Researcher: An arginine on a strand of my target meets both a helix and a strand of my 64-residue minibinder. The target is the Bacillota UPF0102 protein DHW14_08220.

Target sequence: MVRAGKGGAGPGCARRGGRRDRPRGRAAGLGRVGEEAAARYLVGVGYRVIERNYRCRAGEIDLIALDGEVLCFIEVKARRTGAYGGGLEAVEGRKRARLRRAASWYLGRFGDRLPPCRCDVAEVWLDPEGRPERVTLVRNAF

Starting binder: QEEEFREVYQSFLELLRKYGGDVSEELVREVKKQFESAFQKFKDGGFSLKFEVNDKLIDFFWRR

Co-folded model of the target and the binder:
């Protein structure tokens, strides 16, 4: 019925949100530092990072990595020390729903033979200079 | 420092409650004990701790 490639996942998939669609870099500096810190920590504890900033029509995923044979979809939360005011539960719920939808989209590439998978959270606290001083990794967070 | 310990410890407790569900008083005491021990022993550099709460594995890493 529907042909392969409908999701636009191949090379040159334009569904990556094109360069003109969104202002980039203007508001994302802290998030990028946090993601880099999370990625380094994950590698240090044995994950193999496969993809960063995966985006599709259904949503986005900060990091995709393997923990052994388990395919992990990882939400990264970056904070400055002392600035973490506890996010609104509704906002967090919507971000996680988007991650789950993007994960389902990503898993489509495996057809009927899905790998074991899970969703993790990496919370990173940055010092005033933007260096990571604390990381908490929650495996199977949601 | 005492202030630094309190801030880090309280922040971690909030995370435990967020992801671990019902956090027993016994778990809170164990977490406090391990944090106190780690802060005393590793005044320079950093430390890491691991906790299992329900079926979730939670790693904590601190670098000074």

Modeller: That is target R134. The binder's second strand pairs with the strand carrying it, while its first helix lies over target E123, T136 and V138. All structures and binding outcomes here are computed, not measured. Each variant is built on and compared with the best design so far, the reference.

Researcher: Should I expect the binder mutations F12Q, I58K and R63H to leave binding intact, or change it?

Modeller: Change it, much for the worse, by prediction. Binder F12 grazes target T136, I58 rests on target V138, and R63 pairs with target E133. The variant has no reliable pose. Putting polar groups in hydrophobic positions may be responsible, but no mutation is isolated.

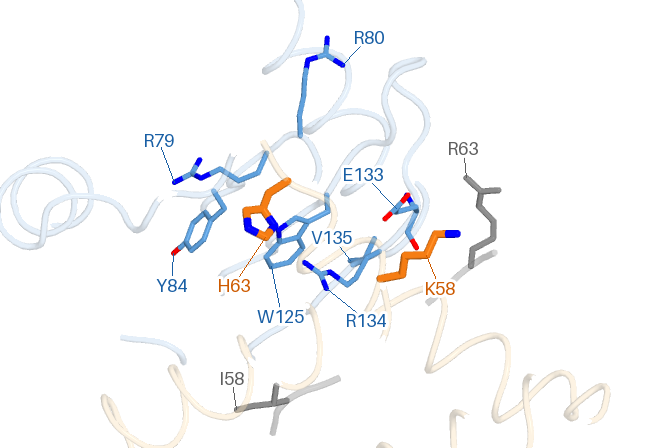
R63H and I58K overlaid on the earlier pose near target W125, E133, R134 and V135, with old side chains gray, new ones orange and target residues blue. Throughout, dashed lines are the polar contacts of just the one model drawn; the description keeps to bonds found in a majority of the models.

Researcher: Would V8E help or hurt the interaction?

Modeller: Hurt, as modelled. Binder V8, in the first helix, only brushes target R134. Glutamate could in principle pair with that arginine, but no dependable pose emerges, suggesting a nonpolar side chain fits better.

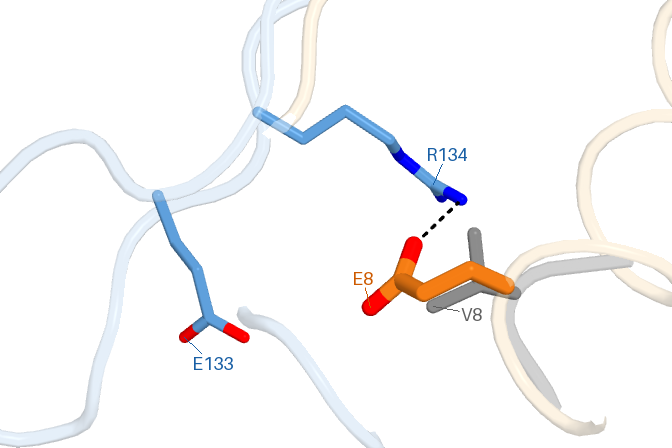
V8E beside target E133 and R134.

Researcher: Does F60A help or hurt?

Modeller: It hurts predicted binding badly. Binder F60, in the second strand, makes only glancing contact with target V135 and T136, which hardly explains why the variant cannot be placed confidently. Alanine may support the strand poorly.

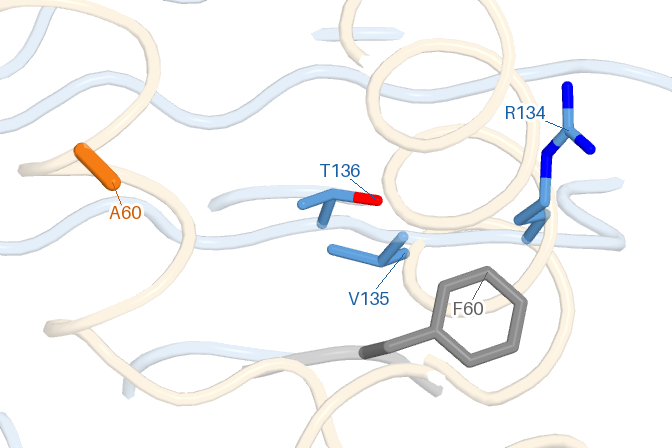
F60A overlaid on the earlier pose beside target R134, V135 and T136.

Researcher: How should the R63S variant rank against the reference?

Modeller: About level in predicted binding, so R63 stays. Serine keeps the backbone hydrogen bond with target E133, though the bond to target P132 goes, as does binder K18's salt bridge to target E123. Backbone pairing seems to matter more here than the side chain.

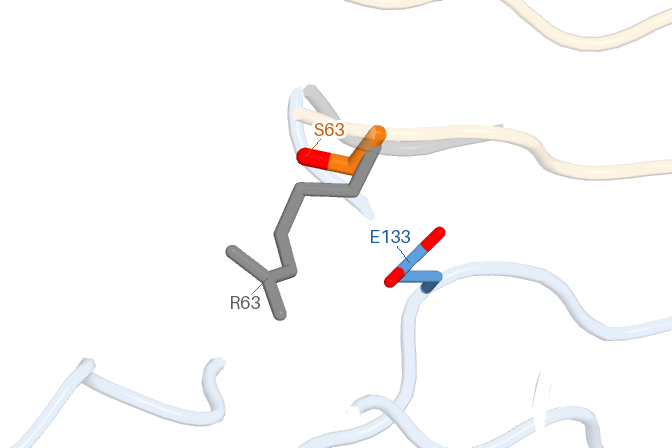
R63S beside target E133, with the old binder overlaid on the new pose.

Researcher: Should I expect I58V to change binding?

Modeller: Yes, for the better in the predictions, and this becomes the reference. Valine still rests on target V138. Binder K56 gains hydrogen bonds to the backbone of target N140 and A141, while binder K18 and Y19 lose their bonds to target E123, and Y19 leaves V138. The smaller branched residue may let the strand settle better.

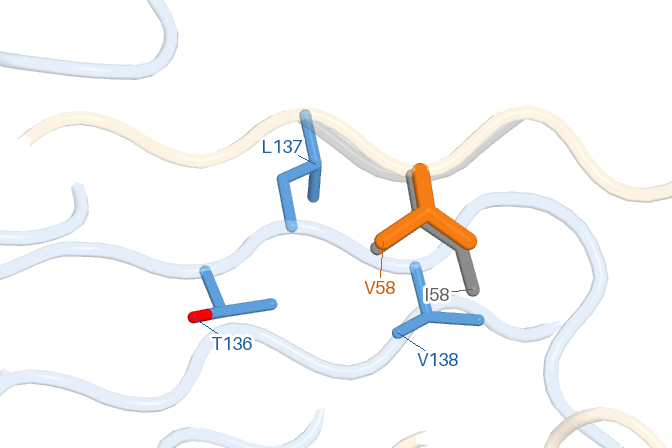
I58V near target T136, L137 and V138, with the old binder overlaid on the new pose.

Researcher: Would K18R, K50R and F60P together help or hurt?

Modeller: Hurt severely, by prediction. Binder K18 forms a salt bridge with target E92, K50 has no steady partner, and F60 skims the target strand. No trustworthy pose remains. Proline, which disrupts strands, is the likeliest cause, though it is not tested alone.

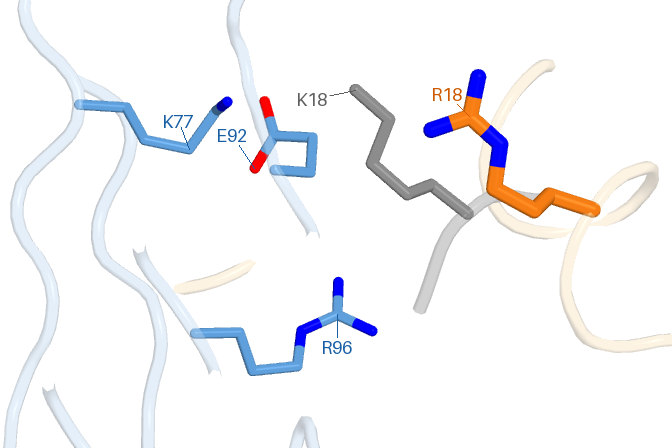
K18R overlaid on the earlier pose near target K77, E92 and R96.

Researcher: Does L15F with L57T help or hurt?

Modeller: It helps predicted binding, and both carry forward. Binder F15 keeps leucine's contacts with target E123 and T136 and also reaches V121 and V138. Binder T57 preserves the pairing with target R139, and binder D55 gains hydrogen bonds to target N140. Either mutation could be responsible.

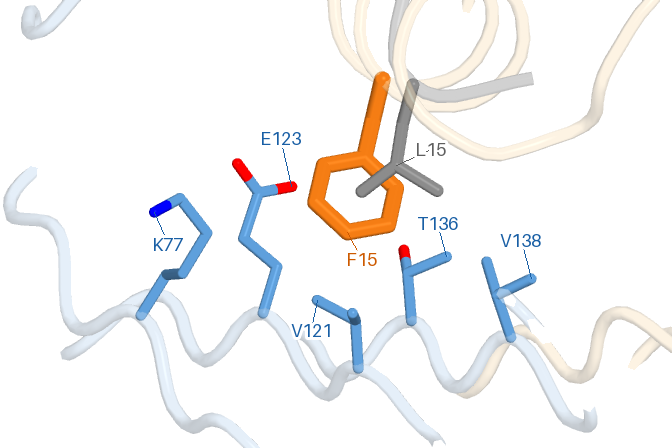
L15F among target V121, E123, T136 and V138.

Researcher: How should the F60Y variant rank?

Modeller: Far below the reference in modelled binding. Binder F60 now leans on target R134, whereas tyrosine only grazes it. Binder D55 also loses target N140, and binder W62 loses target E133. The added hydroxyl may unsettle the strand.

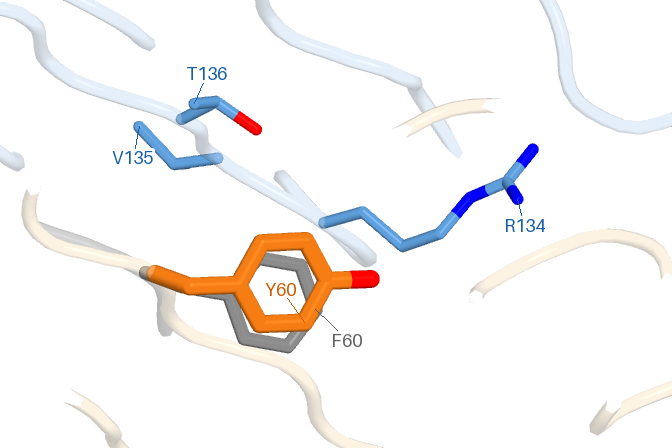
F60Y beside target R134, V135 and T136.

Researcher: Should I expect V8I, F15T and F60V to leave binding intact?

Modeller: Expect a change for the better, making this the reference. Binder I8 and V60 both keep contact with target R134. Binder T15 gives up the ring's reach but hydrogen-bonds to target E123, and binder Y19 exchanges a bond to target E92 for one to R96. Valine's preference for strands may explain why it is tolerated where alanine is not, but the gain belongs to the set.

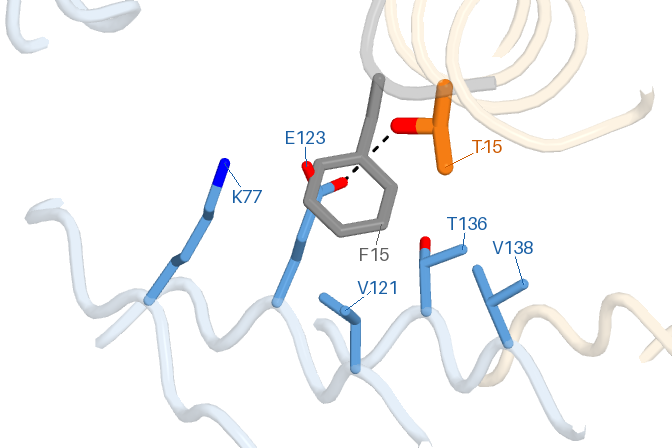
F15T among target V121, E123, T136 and V138.

Researcher: Would F61I and R63G help or hurt the interaction?

Modeller: Hurt greatly, as computed. Both keep their backbone pairing, and binder I61 touches target V45 as well as the ring's old partner, Y41. However, binder T15 loses target E123, and binder F12 loses target T136. Losing the ring or adding flexible glycine may loosen the wider fit.

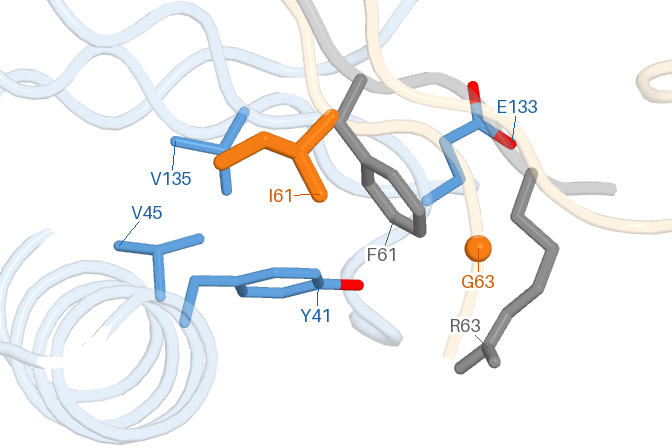
F61I and R63G near target Y41, V45, E133 and V135.

Researcher: Does combining K18N, K56W and F61V help or hurt?

Modeller: It hurts predicted binding heavily. The mutations remove the charge facing target E92, add bulk near target N140 and take the ring away from target Y41. Without a credible new pose, their effects cannot be separated.

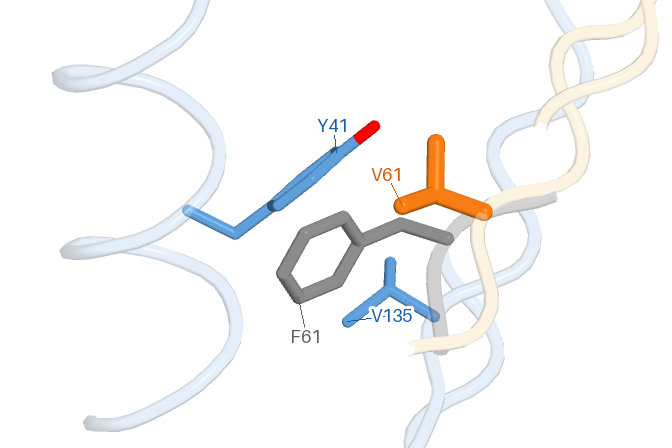
F61V beside target Y41 and V135.

Researcher: Where should the variant with E4D and F61Y rank?

Modeller: Far below the reference, by prediction. Binder D4 no longer sits near the like-charged target E133, and binder Y61 retains contact with target Y41 and V135. Yet the pose shifts, and binder F12 and T15 lose packing. The local contacts do not explain why.

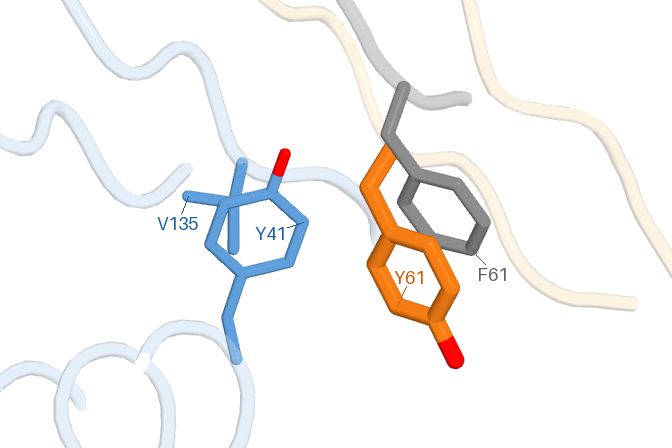
F61Y beside target Y41 and V135.

Researcher: Should I expect I8V and Y19I to change binding?

Modeller: Yes, much for the worse in the model. Binder V8 still meets target R134. Binder Y19 hydrogen-bonds to target K77 and R96 and nestles against V121, V138 and A141, whereas isoleucine reaches only V138. That loss is the likelier cause.

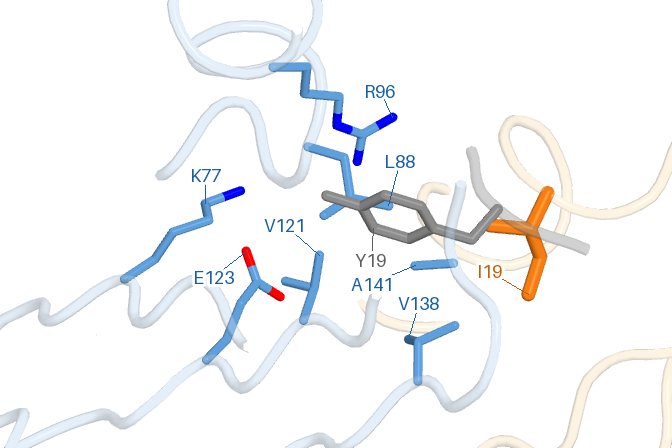
Y19I among target K77, R96, V121, V138 and A141.

Researcher: Would V58M and D59S help or hurt?

Modeller: Hurt sharply, in the predictions. Methionine may crowd the spot where valine meets target V138, and serine cannot keep aspartate's salt bridge to target R139. The pose is too uncertain to check either idea.

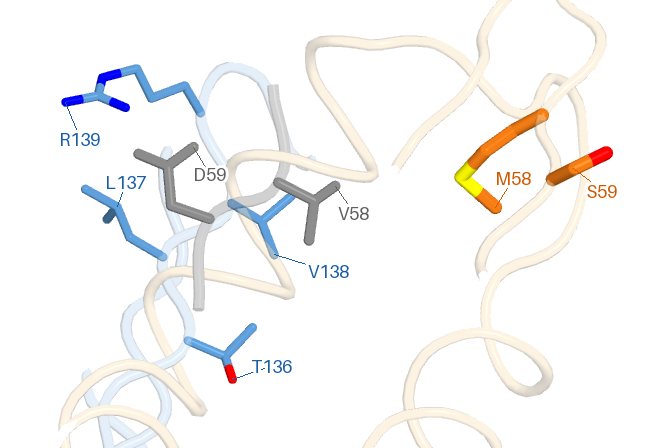
D59S and V58M overlaid on the earlier pose near target L137, V138 and R139.

Researcher: Does the set E7F, K18R and Y19L help or hurt?

Modeller: It hurts modelled binding badly. Binder E7 scarcely meets target R134, and arginine retains K18's charge, so suspicion falls on leucine, which cannot make tyrosine's bonds to target K77 and R96. With no reliable pose, that remains an inference.

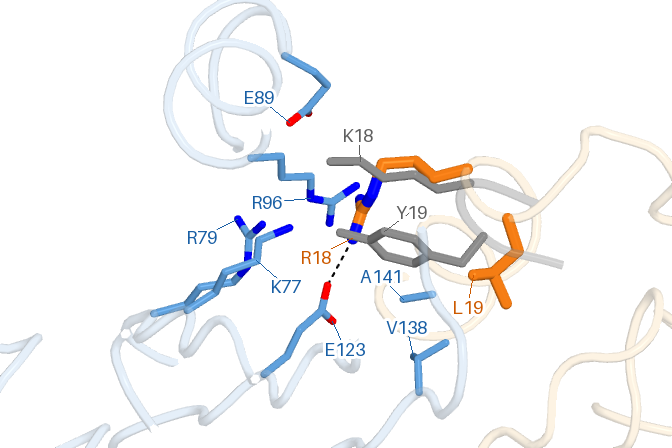
K18R and Y19L near target K77, R96, V138 and A141.

Researcher: How should the variant with S11W, K18Y and K56S rank?

Modeller: Far below the reference in predicted binding. Binder W11 lies against target W125 and R134, which serine only brushes, and binder S56 keeps the bond to target N140. But binder Y18 replaces the salt bridge to target E92 with a hydrogen bond, and binder T15 loses target E123. The added bulk may disturb the helix's fit.

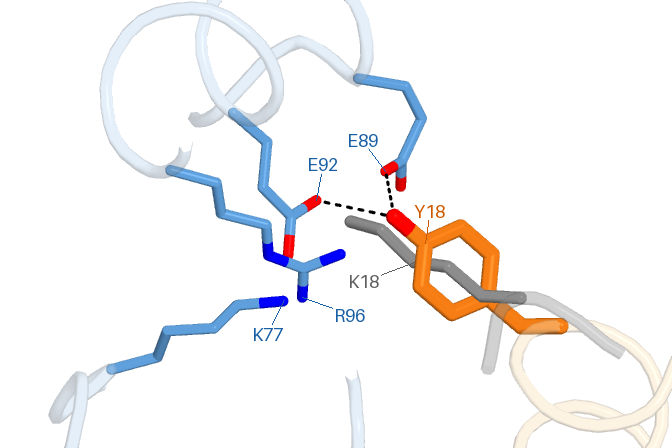
K18Y near target K77, E89, E92 and R96.

Researcher: Should I expect I8G, Y19W and V58L to leave binding intact?

Modeller: Expect a change for the worse. Binder G8 gives up most contact with target R134, while binder L58 stays on target V138. Binder W19 covers tyrosine's patch and reaches target F142, but lacks the bonds to target K77 and R96. Those losses, or glycine weakening the helix, may outweigh the extra packing.

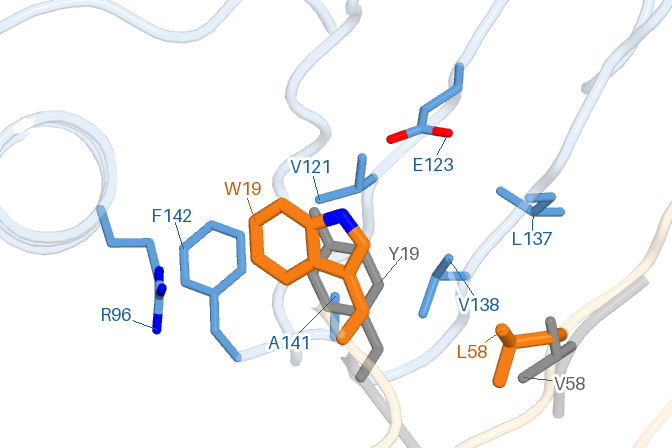
Y19W and V58L near target R96, V121, V138, A141 and F142.

Researcher: Which design is best overall?

Modeller: The one carrying V8I, L15T, L57T, I58V and F60V. It is predicted to bind far better than the start, with a confidently modelled interface.

Final sequence: QEEEFREIYQSFLETLRKYGGDVSEELVREVKKQFESAFQKFKDGGFSLKFEVNDKTVDVFWRR

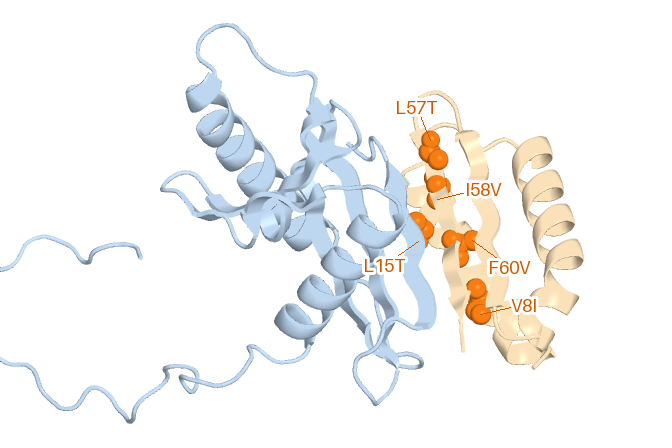
The final complex, with the target pale blue, the binder pale orange and side chains that differ from the start as orange spheres.

Researcher: What does this target want from a binder?

Modeller: The predictions favor a strand whose positions 57, 59, 61 and 63 pair with the target backbone from R139 to E133. Along it, they favor valine at 58 and 60 against target V138 and R134, aspartate at 59 for target R139, and phenylalanine at 61 on target Y41. In the helix, they favor a branched hydrophobic residue at 8 on target R134, threonine at 15 for target E123, lysine at 18 for target E92, and tyrosine at 19 to pack while bonding to target K77 and R96.

They disfavor glutamate at binder position 8 and alanine or tyrosine at 60. Less certainly, since those mutations come in groups, they disfavor proline in the strand, long side chains at 58, and replacing binder K18, Y19 or F61.